The starting design is a 118-residue nanobody directed at the Transfer Agent protein from Hyphomicrobiales.

Target: MANKYRGEIDAKFDGRTYTLCLTLGALAELESAFEVDNLLDLTERFRQGSFRADDMIRILGAGLRGGGHCLSNDDVAEIRADGGITGIATCVSELLNATFASDEVIIPPQNAPESAPINQ

Starting nanobody: QVQLVESGGGLVQAGGSLRLSCAASRSNLSRYVLGWYRQAPGKQRELVADIFANGGTLYADSVKGRFTIARDNAKNTAYLQMNSLKPEDTAVYYCNAFYFSPDGETLWGQGTQVTVSS

A model of the two together, with the target as the first chain:
């Protein structure tokens, strides 16, 4: 079950529930994939609000790997969500809000819970 | 119909300071990422600073150490304190509020002019 204090969300793909989290490693992966040098530029890229399918695969894949799941972007490209492409877009939005825009803490640097990411 | 309204712009000599404010009259901004953008004549709009709902901040390298972004959720207001201003900081400054959604919902102000004379 996702811990929103850690910036985690749950998503259901292909009938299974996954925990997603944009950890620092996931964010570094996204900076490289989106060819930006820092988190400010990354937030600007996401703020533009125009996600192509390839962008959504990159974000979803980084979140799944940050949540402890060993799925490649090729695996992610074949994921099916309730609501199809709109469901995937909603999931990406929820992940970004959990990470950047909500009142939830992304990752508490010195206070990680002992029961942190159950699925890792 | 929700609009962000900027204030605090003006003319200032190099080395001076200005404080910009951004308020929303009808929306609760507490869950939004609040940001300040600027656009100089003939240039693309650039993101200057972000403040997240939890208070975390990010800055463009060109303004680090000189500018400070803040939010006061009780007053539904964001601030940009600009110190040690340089002529290259001359621009129209825009407030921005963003919450990630499939529709890409973003709120913008109309902008306030900042002019830094040498």
């Amino acid at each position: 079950m996702a811990n929103k204090y850690r910036g985690e969300i749950d998503a259901k793909f292909d009938g299974r529930t996954y925990t997603l989290c944009l950890t620092l490693g996931a964010l570094a992966e996204l900076e490289s994939a989106f060819e930006v040098d820092n988190l400010l530029d990354l937030t600007e890229r996401f703020r533009q609000g125009s996600f192509r399918a390839d962008d959504m695969i990159r974000i979803l894949g980084a979140g799944l790997r940050g949540g402890g799941h060993c799925l490649s972007n090729d695996d992610v490209a074949e994921i099916r969500a309730d609501g199809g492409i709109t469901g995937i877009a909603t999931c990406v939005s929820e992940l970004l809000n959990a990470t950047f825009a909500s009142d939830e803490v992304i990752i508490p640097p010195q206070n990680a819970p002992e029961s942190a990411p159950i699925n890792q | 119909q929700v609009q962000l309204v900027e204030s605090g712009g003006g003319l200032v000599q190099a080395g001076g300071s200005l404080r910009l404010s951004c308020a929303a009259s009808r929306s609760n901004l507490s869950r939004y990422v609040l940001g300040w953008y600027r656009q100089a004549p003939g240039k693309q709009r650039e993101l200057v600073a972000d403040i997240f709902a939890n208070g975390g901040t990010l800055y463009a390298d060109s303004v680090k150490g000189r500018f400070t972004i803040a939010r006061d959720n009780a007053k539904n207001t964001a601030y940009l304190q600009m110190n040690s201003l340089k002529p290259e900081d001359t621009a129209v400054y825009y407030c921005n509020a963003f919450y990630f959604s499939p529709d890409g919902e973003t709120l913008w102000g109309q902008g306030t002019q900042v002019t830094v004379s040498s």

Residues are numbered sequentially along each chain, not by an antibody scheme. Nothing here is measured: all structures and binding effects are predictions.

The binder sits on a largely helical surface. Its Y37, D50 and F98 gather around target R47, while L47 and L58 rest on target L40. In CDR3, binder F100 lies against target F46, L96, N97 and F100, and its backbone hydrogen-bonds to N97.

## Mutant 1

With F52Y/S101F in place, predicted binding falls sharply. In the start, binder F52 packs against target T43 and F100, and S101 grazes target S93. The added hydroxyl or new ring may crowd these sites, but the mutant has no reliable pose to check.

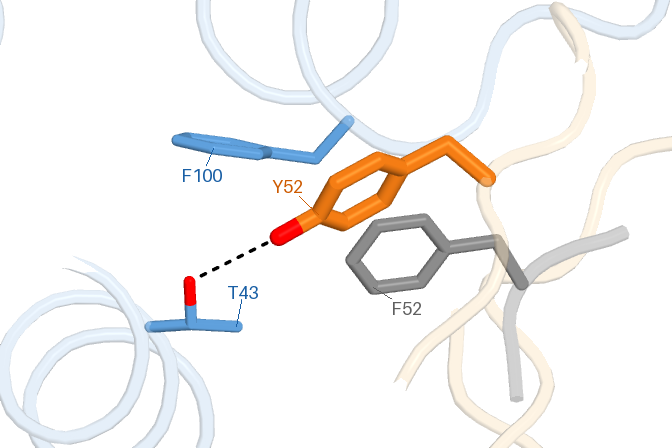
F52Y near target T43 and F100, with the old side chain gray, the new one orange and target residues blue. In every panel, a dashed line is a polar contact in that particular model; the text counts only contacts that most of the models share.

## Mutant 2

For the R31N/N54G/L58Y variant, binding probably deteriorates greatly. Binder R31 and N54 only brush the target, whereas L58 rests on target L39 and L40. A bulky tyrosine may fit poorly there, though the changes cannot be separated.

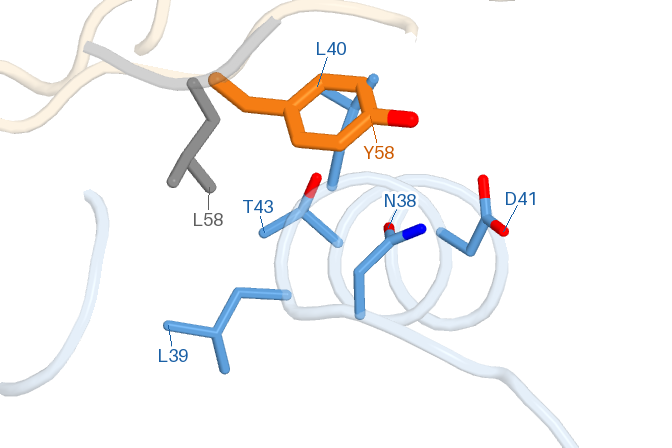
L58Y overlaid on the reference pose, near target L39, L40 and D41.

## Mutant 3

G56R/T106Q leaves the nanobody a stronger predicted binder. In CDR3, the longer Q106 packs against target R47, which threonine only grazed. In CDR2, R56 lightly touches target L40, where glycine had no steady contact. The pose shifts, and binder L47 leaves L40. Both changes carry forward into the new reference.

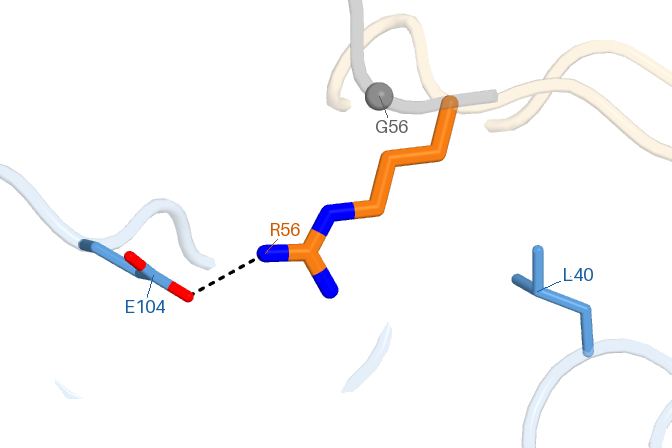
G56R with target L40 and E104.

## Mutant 4

The L58R/F98E/Q106W variant's affinity is estimated to be far below that of the reference. The changes replace binder L58, on target L40, and both F98 and Q106, on target R47. Glutamate might seem a natural partner for arginine, yet this combination gives no dependable pose.

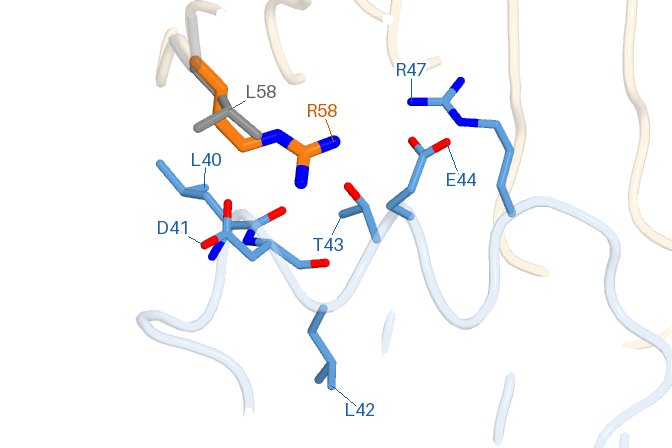
L58R overlaid on the reference pose, near target L40, D41 and E44.

## Mutant 5

When introduced into this binder, A53S/R56S/Q106E severely impairs predicted binding. Binder A53 rests on target A101, R56 grazes L40, and Q106 lies along R47. Together the changes make the binder more negative, which may suit this acidic target poorly.

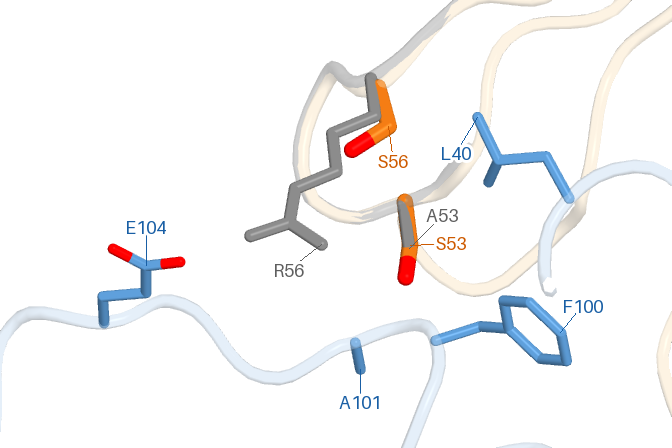
R56S and A53S overlaid on the reference pose, near target L40, A101 and E104.

## Mutant 6

The predicted consequence of F52S/A53P is greatly weakened binding. The reference's F52 ring spans target L40, T43 and F100, and its A53 meets target A101. Serine gives up the ring while proline restricts the neighbouring backbone, a pairing CDR2 may not accommodate.

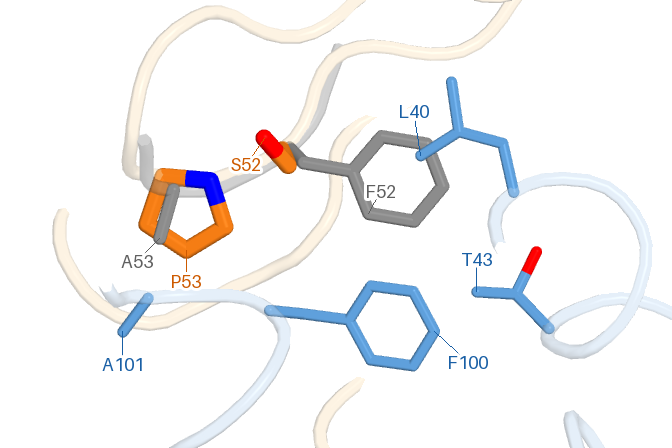
F52S and A53P overlaid on the reference pose, near target L40, T43, F100 and A101.

## Mutant 7

With F52S/Y99F/F100Y in place, modelled binding falls steeply. Besides losing the F52 ring, the binder loses the hydroxyl of Y99, beside target N97, and gains one at position 100. That ring sits among target F46, L96 and F100, where burying a polar group could be costly.

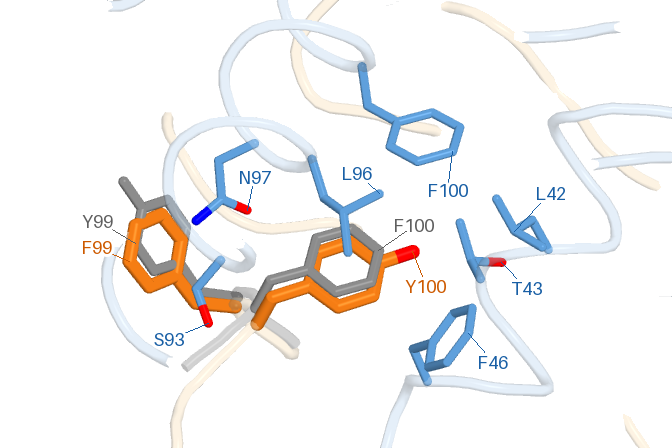
F100Y and Y99F overlaid on the reference pose, near target F46, L96, N97 and F100.

## Mutant 8

For the F98G/Q106T variant, binding probably deteriorates badly. Both original side chains pack against target R47. Glycine removes one and threonine shortens the other, plausibly leaving the arginine poorly supported.

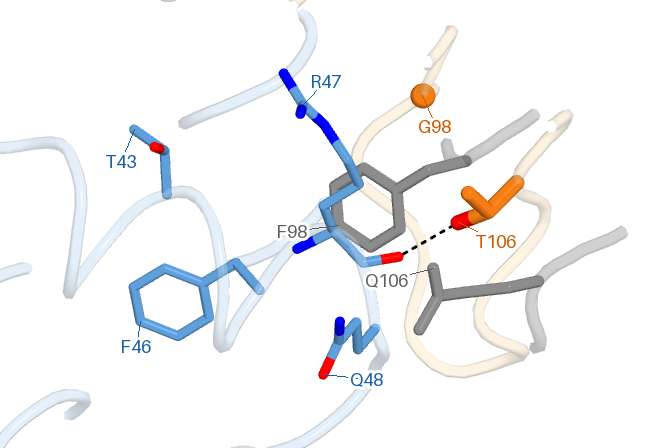
Q106T and F98G with target T43, F46 and R47.

## Mutant 9

V33I/L58K/G104P is predicted to make the nanobody a stronger binder. In CDR1, I33 packs against target T43, whereas valine only brushed R47. K58 trades leucine's packing on target L40 for a salt bridge to D41. P104 settles on target G49, which glycine merely grazed, and may stiffen CDR3. All three carry forward and share the credit.

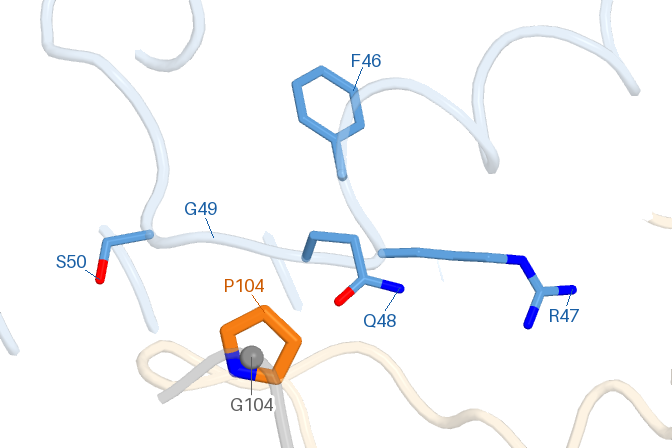
G104P with target R47, Q48 and G49.

## Mutant 10

The K58Y/P104D/Q106D variant's estimated affinity is much lower than that of the reference. Tyrosine cannot keep binder K58's salt bridge to target D41. The aspartates replace P104, on target G49, and Q106, which now hydrogen-bonds to the backbone of target R47. Aspartate lacks the amide donor that presumably makes this bond.

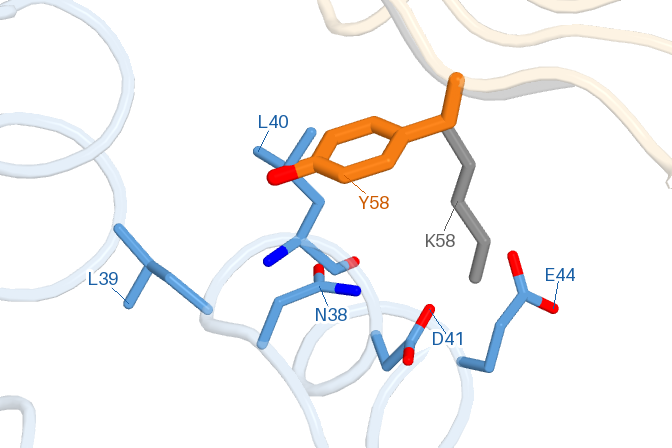
K58Y overlaid on the reference pose, near target L40, D41 and E44.

## Mutant 11

When introduced together, N54G/K58Y/D103N strongly impairs computed binding. Binder N54 hydrogen-bonds to the backbone of target F100 and S102, while binder D103 has no steady contact. The salt bridge from position 58 is again forfeited, and tyrosine there recurs in poor mutants, though never alone.

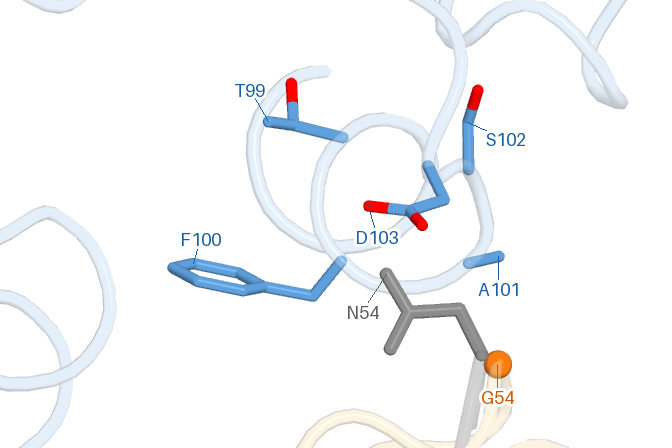
N54G overlaid on the reference pose, near target F100, A101 and S102.

## Mutant 12

The expected consequence of D50W/T57L/P102L is much weaker binding. Binder D50 forms a salt bridge with target R47, although it lies close to the like charge of E44. T57 grazes target L40, and P102 rests on target A89 and T90. Larger hydrophobic residues may overfill these sites, but no trustworthy pose emerges.

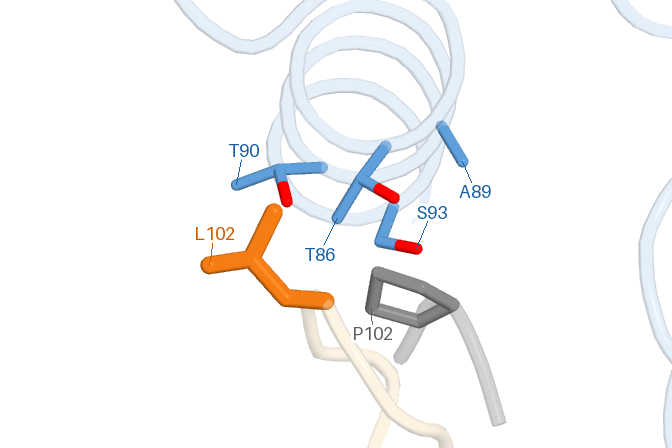
P102L overlaid on the reference pose, near target A89 and T90.

## Mutant 13

With Y32H/F52S/N54G in place, predicted binding rises. Position 32 makes no steady contact before or after. S52 gives up the ring's packing on target L40 and T43, but stays against target F100 and hydrogen-bonds to its backbone. G54 loses asparagine's side-chain contacts yet keeps the backbone bond to that same residue. Binder I33 now reaches target L40 and F100, and the T57 backbone bonds to target N38.

All three changes carry forward. F52S and N54G each appeared in poor mutants, so their effects seem to depend on context, perhaps on each other or on I33 filling the vacated space.

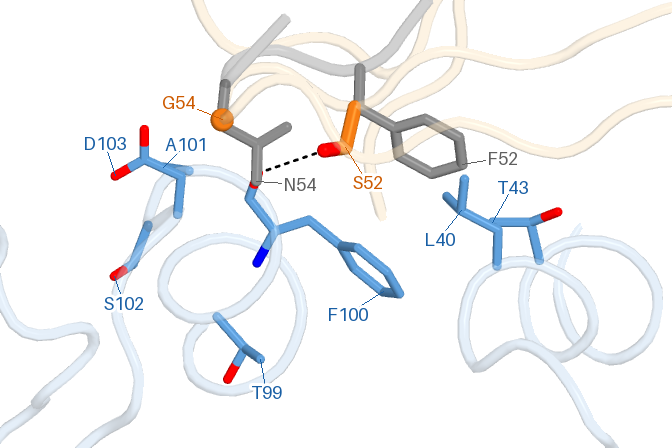
N54G and F52S with target L40, T43, F100 and S102.

## Mutant 14

For the G54Q/Q106Y variant, binding probably deteriorates sharply. Binder G54 lies backbone to backbone with target F100, where glutamine may be too long. Tyrosine at 106 removes an amide that hydrogen-bonds to target R47, whose side chain and backbone both engage Q106.

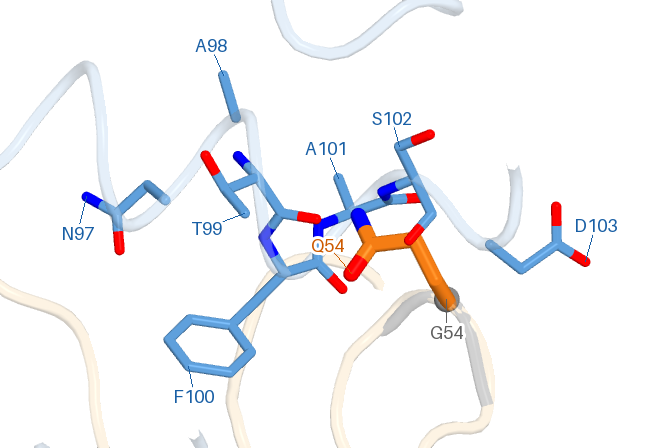
G54Q overlaid on the reference pose, near target F100, A101 and S102.

## Mutant 15

S52Y/N96Q/Q106Y leaves the nanobody a far weaker binder in the prediction. Binder S52 hydrogen-bonds to the target F100 backbone, and N96 and Q106 to target R47. All three grow larger, possibly upsetting the geometry those bonds need.

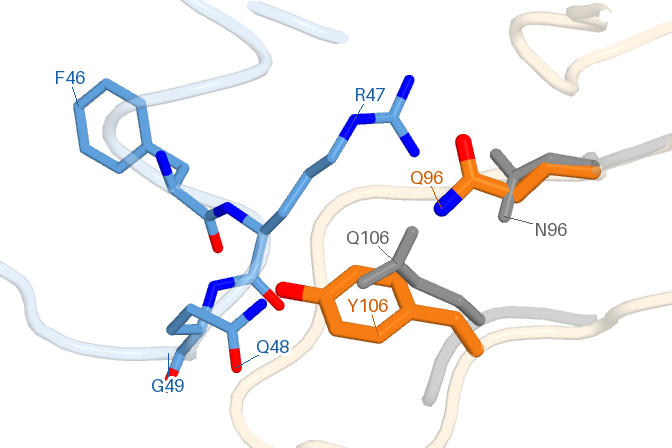
Q106Y and N96Q overlaid on the reference pose, near target R47 and Q48.

## Mutant 16

The D50N/F98Q variant's affinity is estimated to be higher than that of the reference. Binder D50 by now only grazes target L40, T43 and R47, so it has no salt bridge to lose, and neutral N50 packs against L40. Q98 gives up the ring's contact with target F46, keeps T43 and R47, and adds a hydrogen bond to R47. Binder W108 also reaches that arginine, while Q106 retains only its bond to the R47 backbone and K58 loses packing on target D41. Both changes are kept.

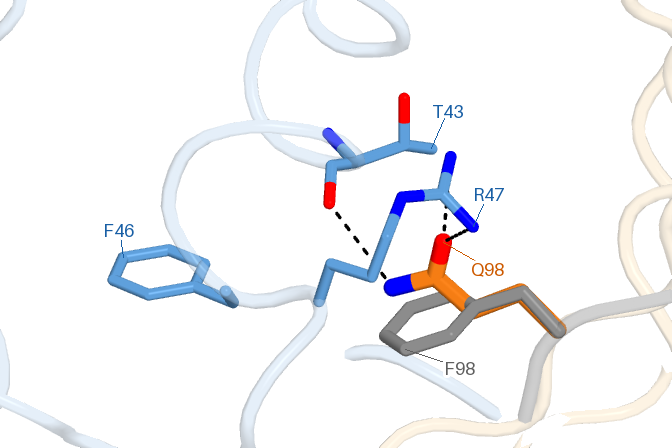
F98Q with target T43, F46 and R47.

## The final design and what the target favors

Mutant 16 is the best design overall, with a confidently modelled interface and predicted binding far stronger than the start's.

Final nanobody: QVQLVESGGGLVQAGGSLRLSCAASRSNLSRHILGWYRQAPGKQRELVANISAGGRTKYADSVKGRFTIARDNAKNTAYLQMNSLKPEDTAVYYCNAQYFSPDPEQLWGQGTQVTVSS

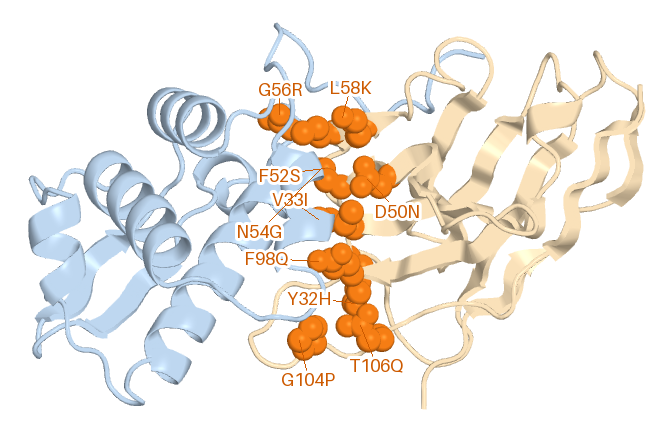
The final complex, with the target pale blue, the binder pale orange and side chains that differ from the start as orange spheres.

Since changes always come in groups, the lessons for single positions are inferences. Around target R47, the predictions favor neutral hydrogen-bonding side chains at binder Y37, N96, Q98 and Q106, with W108 packing alongside. They also favor keeping binder F100 in the hollow formed by target F46, L96 and F100, with prolines at binder 102 and 104 resting on target A89, T90 and G49.

In CDR2, the favored arrangement has small S52 and G54 against the target F100 backbone, while N50 and CDR1's I33 cover target L40. Positive side chains suit the nearby acids: binder K58 pairs with target D41, and R56 with target D103.

The predictions argue against combinations that put tyrosine at binder 52 or 58, an aromatic or acidic residue at 106, or glycine or glutamate at 98. Even similar chemistry is no guarantee, since arginine at 58 appears only in a mutant predicted to bind far more weakly.